The starting design is a 116-residue nanobody directed at a tautomerase family protein from Hydrogenophaga.

Target sequence: MPIIKFHVPDHPADDQALAQMADRIHEVCVGALQAQPDAIQLLIVPSRVLCGQPVYIEVLYREQPHRNAPVMAQLMQVLAAQSQAVFGATPRIRCIAVDQRLLHALH

Starting nanobody: EVQLVESGGGLVQAGGSLGLSCSASGLTVSSAVMGWYRQAPGKQREFVARILRNGTTYYADTVKGRFTISRDNAKNTVYLQMNSLKPEDTAVYYCSSQELGRGPYWGQGTLVTVSS

Predicted structure:
């Protein structure tokens, strides 16, 4: 973790734009969240919007003391900028902290 | 078809240095996230180093300051320079690649043995 999902209703942007977005998001996850590089997962999830904003971003992250409101705001600012640049839309963003004691995972 | 072929493994004394190479075909190394992983006998495979498409590098804490990942785009090759080697660095080293929406792809590995 973090796991970041972009729910996007339209045809995806070109691969070069998506690759640049992925690298920028990887950098902010390591730099701001102090995520292990191998723990970052980033997905584009095709969607059909029935109501609400066209781009929805969901972040699942492990709760840690240094991942406070300013750090999460820095991440959301980068995500919003990337959504605007790549998809042409201001996203709705929800960051959801996960307690590791309640997380069951397989690698 | 993507193929990653590691080379440069061998036996080296503790404190020594060794350079690994990963030749890629079926992909362009500058267009993928390239990395090195290692697996010691009886242990899980672990992250060693990563180079992003834009050239940014990351290292596991256990190798930081001793190992350097780099790439030569003209040769389509990724390198791992390993300095100040320790017996704990003994492992099979795997080259990895992650293209957008594809992979990960792995090489067959190259054995590095560090003798005390």
């Amino acid at each position: 973790m973090p796991i970041i999902k972009f729910h996007v209703p339209d045809h995806p942007a070109d691969d070069q734009a998506l690759a640049q977005m992925a690298d920028r998001i990887h950098e902010v996850c390591v730099g701001a969240l102090q995520a292990q590089p191998d723990a970052i997962q980033l997905l584009i999830v095709p969607s059909r919007v029935l109501c609400g904003q066209p781009v929805y971003i969901e972040v699942l992250y492990r709760e840690q003391p240094h991942r406070n409101a300013p750090v999460m705001a820095q991440l959301m600012q980068v995500l919003a900028a990337q959504s605007q640049a790549v998809f042409g839309a201001t996203p709705r963003i929800r960051c959801i902290a996960v307690d590791q004691r309640l997380l069951h995972a397989l690698h | 078809e993507v193929q990653l072929v590691e080379s440069g493994g061998g036996l080296v004394q503790a404190g020594g240095s060794l350079g690994l190479s990963c030749s890629a075909s079926g992909l362009t190394v500058s267009s993928a996230v390239m990395g090195w992983y290692r697996q010691a006998p009886g242990k899980q495979r672990e992250f060693v180093a990563r180079i992003l498409r834009n050239g940014t590098t990351y290292y596991a804490d256990t190798v930081k300051g001793r190992f350097t990942i780099s790439r030569d785009n003209a040769k389509n090759t990724v390198y791992l320079q390993m300095n100040s080697l320790k017996p704990e660095d003994t492992a099979v080293y795997y080259c990895s690649s992650q293209e957008l929406g594809r992979g990960p792809y792995w090489g067959q590995g190259t054995l590095v043995t560090v003798s005390s």

Residues are numbered sequentially along each chain, not by an antibody scheme. Every structure and every effect on binding described here is computed, not measured.

The nanobody sits against a helical, rather acidic surface, chiefly through CDR2. Its R50 hydrogen-bonds to the target's H26 and P37 backbone and forms a salt bridge with D38. Binder residues L52, R53, N54, T56 and Y58 cover the target from A19 to V30, with Y58 also reaching P37. At one end, framework residues Y37 and F47 meet the target's D38, and F47 touches P37 as well. At the other, L100 of CDR3 rests against the target's D15 and L18. Each mutant is compared with the parent, the best design up to that point.

R53K replaces an arginine that lies against the target's A19 and D23, engaging D23 through both a salt bridge and a backbone hydrogen bond. The mutant ranks far lower and has no reliable docked position. Lysine keeps the charge, so charge alone is evidently insufficient; the flat shape of the guanidinium group may matter more.

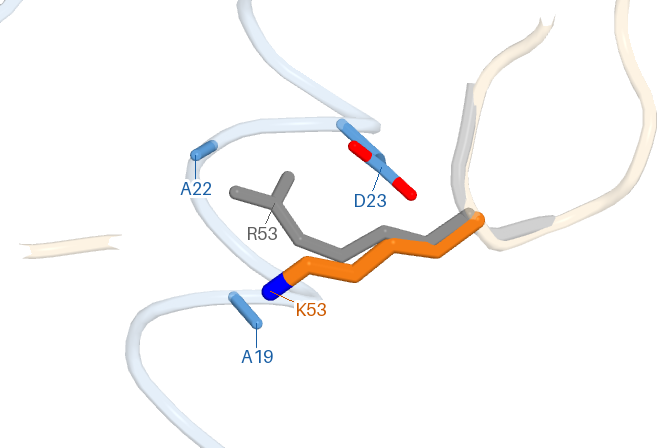
R53K laid onto the parent's pose near target A19, A22 and D23, with the old side chain gray, the new one orange and target residues blue. The close-ups each come from a single predicted structure, whose polar contacts are dashed; the text counts only contacts that most of the models share.

L52K alters a leucine nestled against the target's D23 and H26. Binding is predicted to be much worse, and the placement of the nanobody becomes uncertain. Despite the acids nearby, this spot probably calls for a compact nonpolar group rather than a long, charged one.

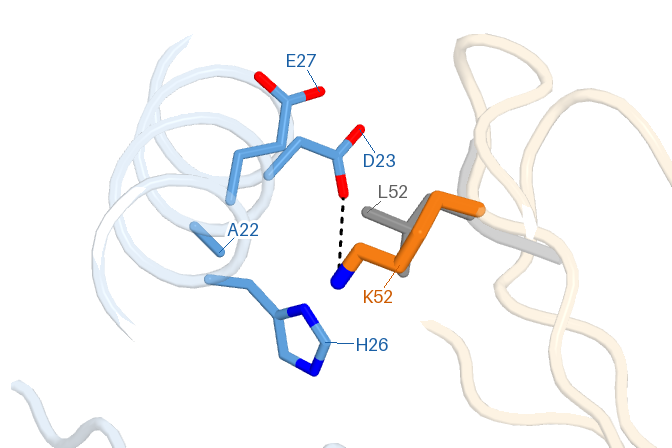
L52K with target A22, D23, H26 and E27.

In Y58S, the residue exchanged is a tyrosine spanning the target's H26, V30 and P37. The modelled interface deteriorates sharply, leaving no well-defined complex. Serine retains a hydroxyl but cannot cover three residues, which suggests that the broad aromatic ring is what counts.

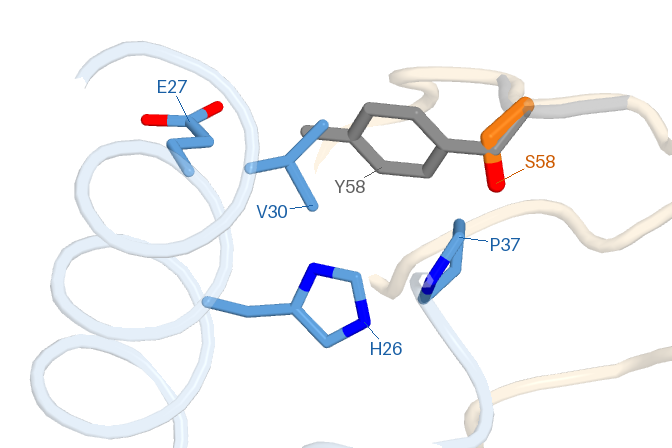
Y58S superimposed on the parent's pose, beside target H26, E27, V30 and P37.

P104D changes a CDR3 proline that makes no consistent contact with the target. This mutant underperforms badly in silico and finds no dependable binding mode. Direct contacts do not explain the result, though proline may help hold the loop in shape.

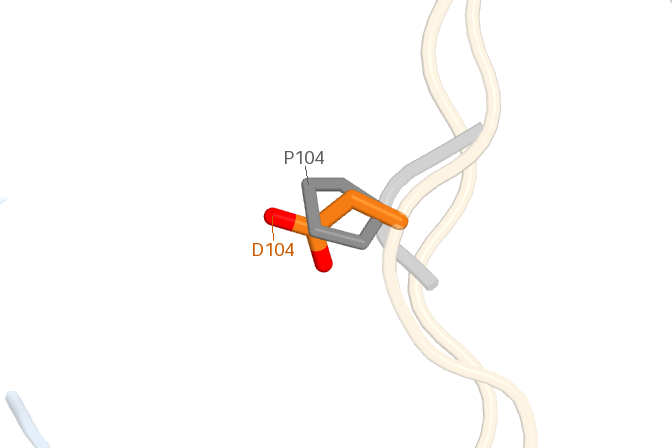
P104D laid onto the parent's pose, with no target residue close enough to be drawn.

L52P puts proline in place of the leucine that touches the target's D23 and H26. It is far inferior by the score, and its docking is unresolved. Proline lacks leucine's reach and also constrains the backbone, so both the contact and the CDR2 conformation may suffer.

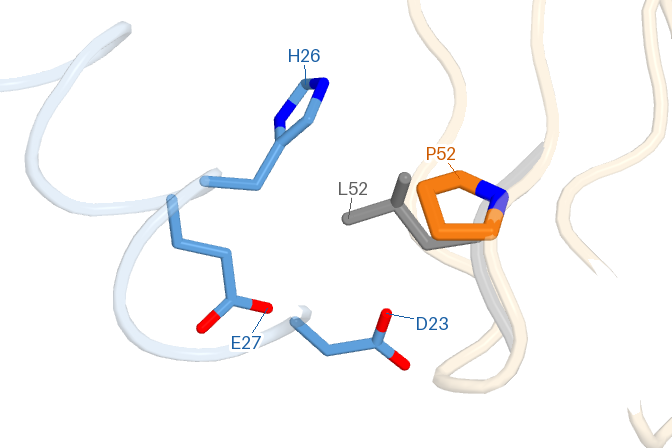
L52P overlaid on the parent's pose, with target D23, H26 and E27.

T56F substitutes a threonine whose role is a hydrogen bond to the target's E27. The mutant falls well below the parent in the ranking, with no trustworthy pose. A phenyl ring has no donor to offer a carboxylate, and losing that bond is a plausible cause.

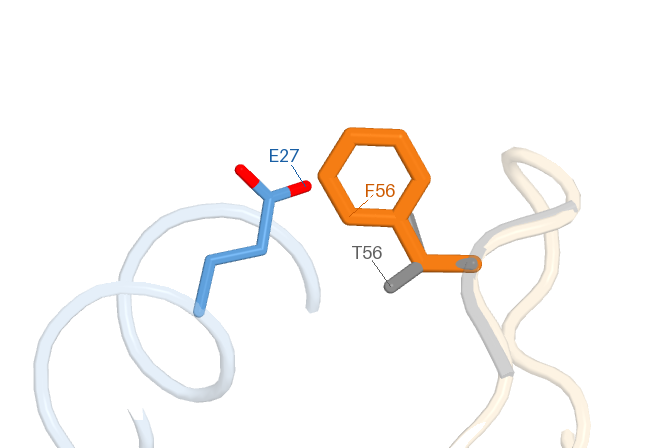
T56F beside target E27.

V33N concerns a CDR1 valine that only grazes the target's D23. The prediction is for much weaker binding, without a settled arrangement of the two proteins. So slight a contact hardly accounts for this; valine may instead support the neighboring CDR2.

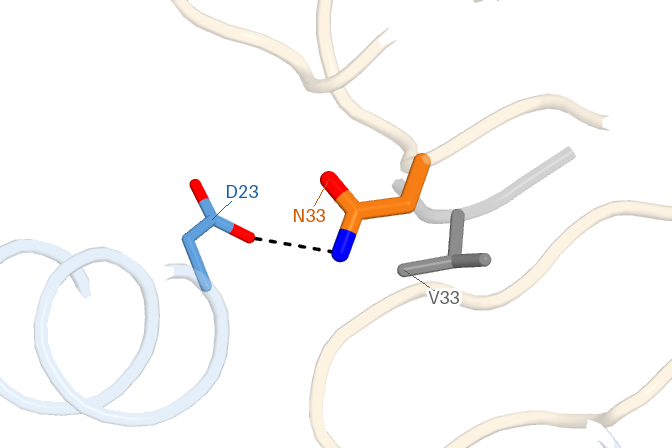
V33N beside target D23.

N54S acts on an asparagine that hydrogen-bonds to the target's E27 and also makes a backbone hydrogen bond with D23. In silico it underperforms by a wide margin, and no convincing complex emerges. Serine may be too short to reach E27, or less suited to the turn of the loop.

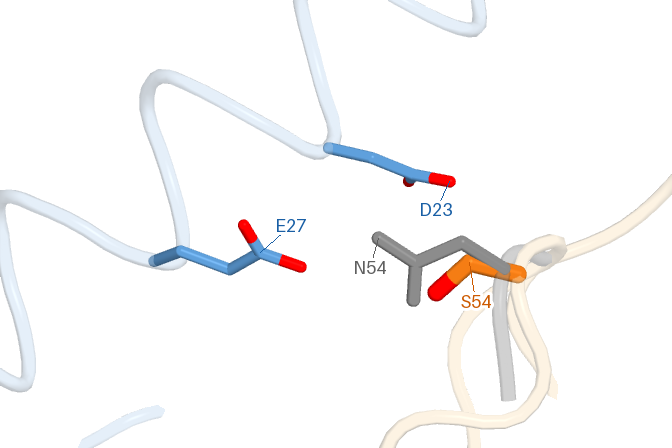
N54S with target D23 and E27.

R53H exchanges the arginine that covers the target's A19 and forms the salt bridge with D23. The mutant ranks higher and becomes the parent. Histidine preserves the contacts with A19 and D23 and the backbone bond, while a hydrogen bond to D23 takes the place of the salt bridge. The binder's L100 now reaches A19 too. A compact, flat donor seems to suit this site, perhaps letting the nanobody settle closer to the helix.

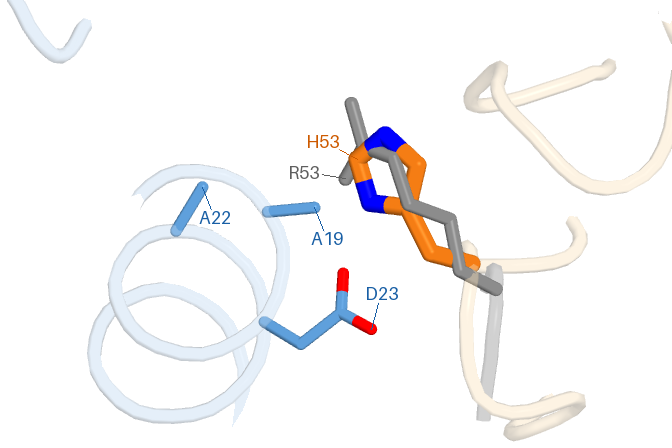
R53H with target A19, A22 and D23.

R50Q is made on this new parent, where the arginine hydrogen-bonds to the target's H26 and P37 backbone and touches D38, no longer through a salt bridge. The modelled interface improves, and the mutation is carried forward. Glutamine keeps the bond to H26 and lies against P37, giving up the backbone bond and the D38 contact. A neutral amide may supply the useful bond without the cost of burying a poorly paired charge.

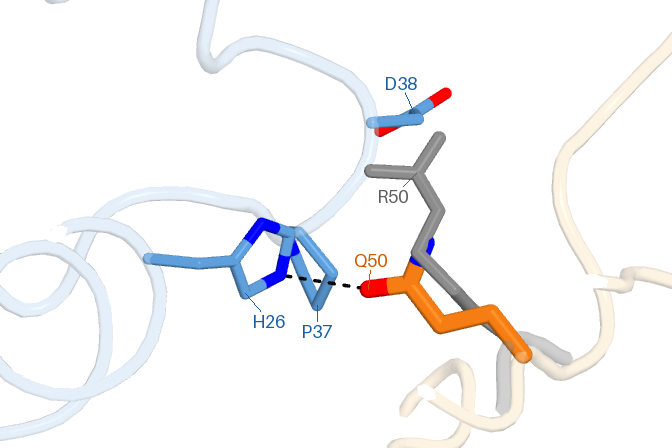
R50Q with target H26, P37 and D38.

L52A trims the leucine lying against the target's D23 and H26. The result is predicted to bind far worse than the parent. Alanine merely brushes D23, and the binder's N54 and T56 both lose their hydrogen bonds to E27. Leucine's bulk therefore appears to seat the whole loop, as well as providing contacts of its own.

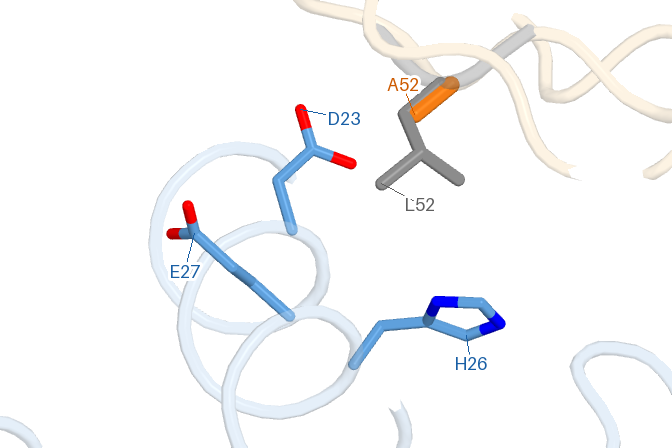
L52A with target D23, H26 and E27.

H53V replaces the histidine that touches the target's A19 and hydrogen-bonds to D23. By the score it is greatly inferior, and the nanobody cannot be placed with confidence. Valine is branched close to the backbone and has no side-chain donor, so it probably matches neither the shape nor the chemistry of the site.

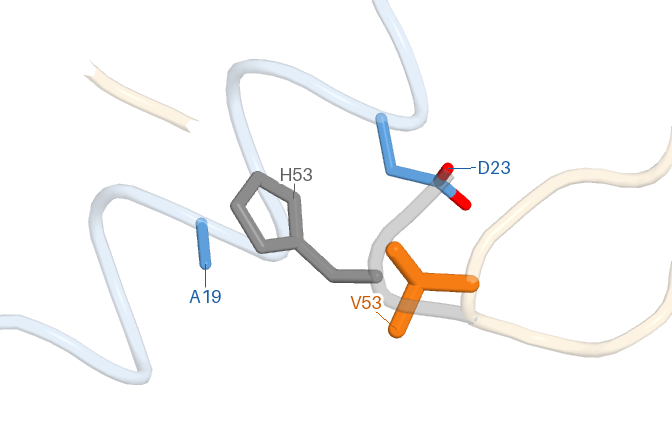
H53V with target A19 and D23.

L100D changes the CDR3 leucine, which in this parent contacts the target's D15, L18 and A19. The ranking drops steeply, and no reliable pose remains. A carboxylate would face two nonpolar side chains and the like charge of D15, a likely mismatch on both counts.

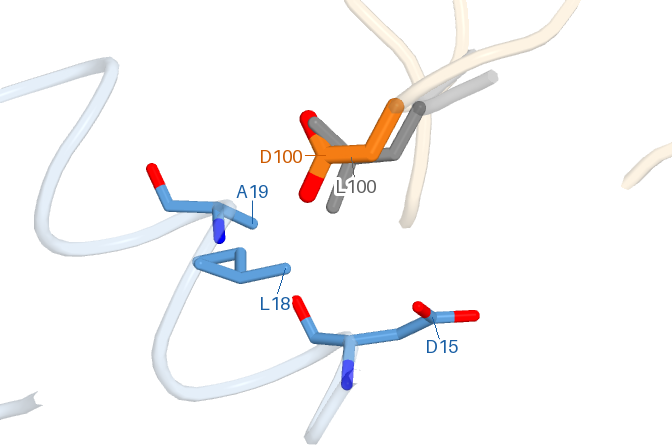
L100D laid onto the parent's pose, near target D15, L18 and A19.

L52N swaps the leucine against the target's D23 and H26 for a polar residue of similar size. The modelled interface deteriorates greatly. Asparagine does form a hydrogen bond to H26, but leucine's snug contact with D23 and H26 is gone. Size alone seems insufficient here, and the new bond apparently cannot repay the loss of nonpolar surface.

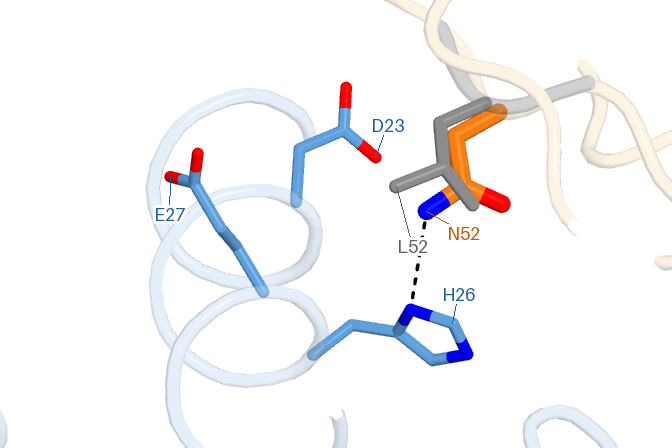
L52N with target D23, H26 and E27.

L100I moves the branch point of the side chain that rests on the target's D15, L18 and A19. It outperforms the parent in silico and replaces it. Isoleucine touches the same three residues, so the contacts do not explain the gain. A closer fit or a stiffer loop is possible.

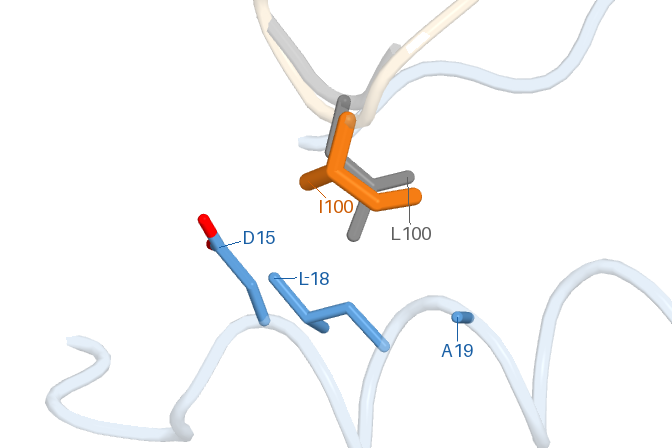
L100I with target D15, L18 and A19.

H53G removes the side chain that lies on the target's A19 and donates a hydrogen bond to D23. This mutant ranks much lower, with its position on the target ill-defined. Glycine could in principle still make the backbone bond, so the side chain's contacts, or its restraint of the loop, are probably needed too.

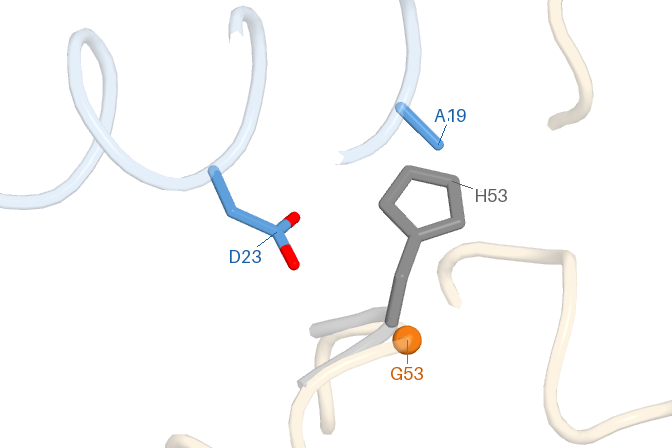
H53G superimposed on the parent's pose, near target A19 and D23.

T56F is made again, now on a parent carrying R50Q+R53H+L100I, where the threonine still hydrogen-bonds to the target's E27. Predicted binding is worse, though the drop is smaller than before, and the parent stands. Phenylalanine leans on E27 without bonding to it, and the binder's Q50 loses its contact with P37. Bulk again seems a poor substitute for the hydroxyl, and may shift the loop.

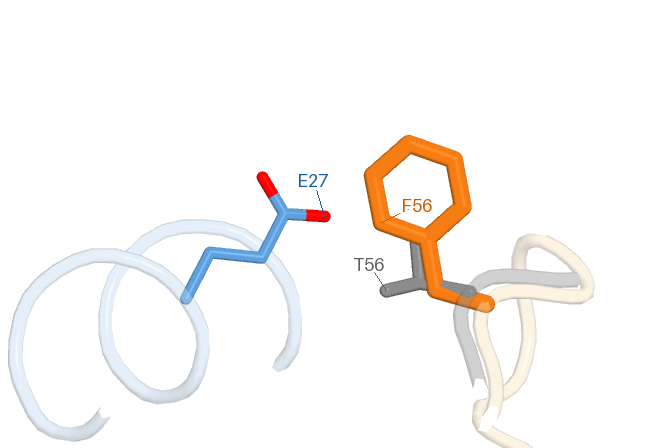
T56F in the later parent, beside target E27.

The best design overall is R50Q+R53H+L100I. It ranks far higher than the starting nanobody, and its interface is predicted with confidence.

Final nanobody: EVQLVESGGGLVQAGGSLGLSCSASGLTVSSAVMGWYRQAPGKQREFVAQILHNGTTYYADTVKGRFTISRDNAKNTVYLQMNSLKPEDTAVYYCSSQEIGRGPYWGQGTLVTVSS

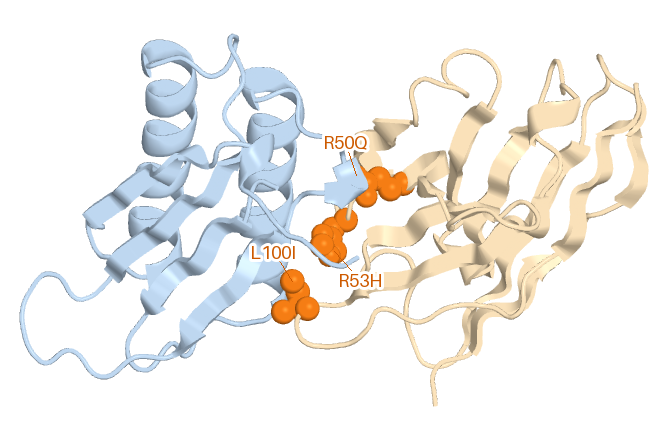
The whole final complex, with the target pale blue, the binder pale orange and the side chains that differ from the start shown as orange spheres.

For this target, the predictions favor a well-seated CDR2 that presents neutral hydrogen-bond donors around a nonpolar core. That core is the binder's L52, against the target's D23 and H26, and Y58, across H26, V30 and P37. Around it, the preferred binder residues are glutamine at 50 for the target's H26, a flat donor at 53 for D23 (histidine above arginine), and N54 and T56 for E27. Position 100 does best with a branched hydrophobe, isoleucine above leucine, over the target's D15, L18 and A19. Framework Y37 and F47 complete the interface at the target's P37 and D38, although neither is tested by mutation.

The predictions disfavor small, polar, charged or proline replacements at 52; lysine, valine or glycine at 53; serine at 54 or 58; phenylalanine at 56; and aspartate at 100. They also favor keeping the binder's V33 and P104, despite little or no contact with the target. Acidic as this surface is, fit and well-placed hydrogen bonds appear to serve it better than positive charge.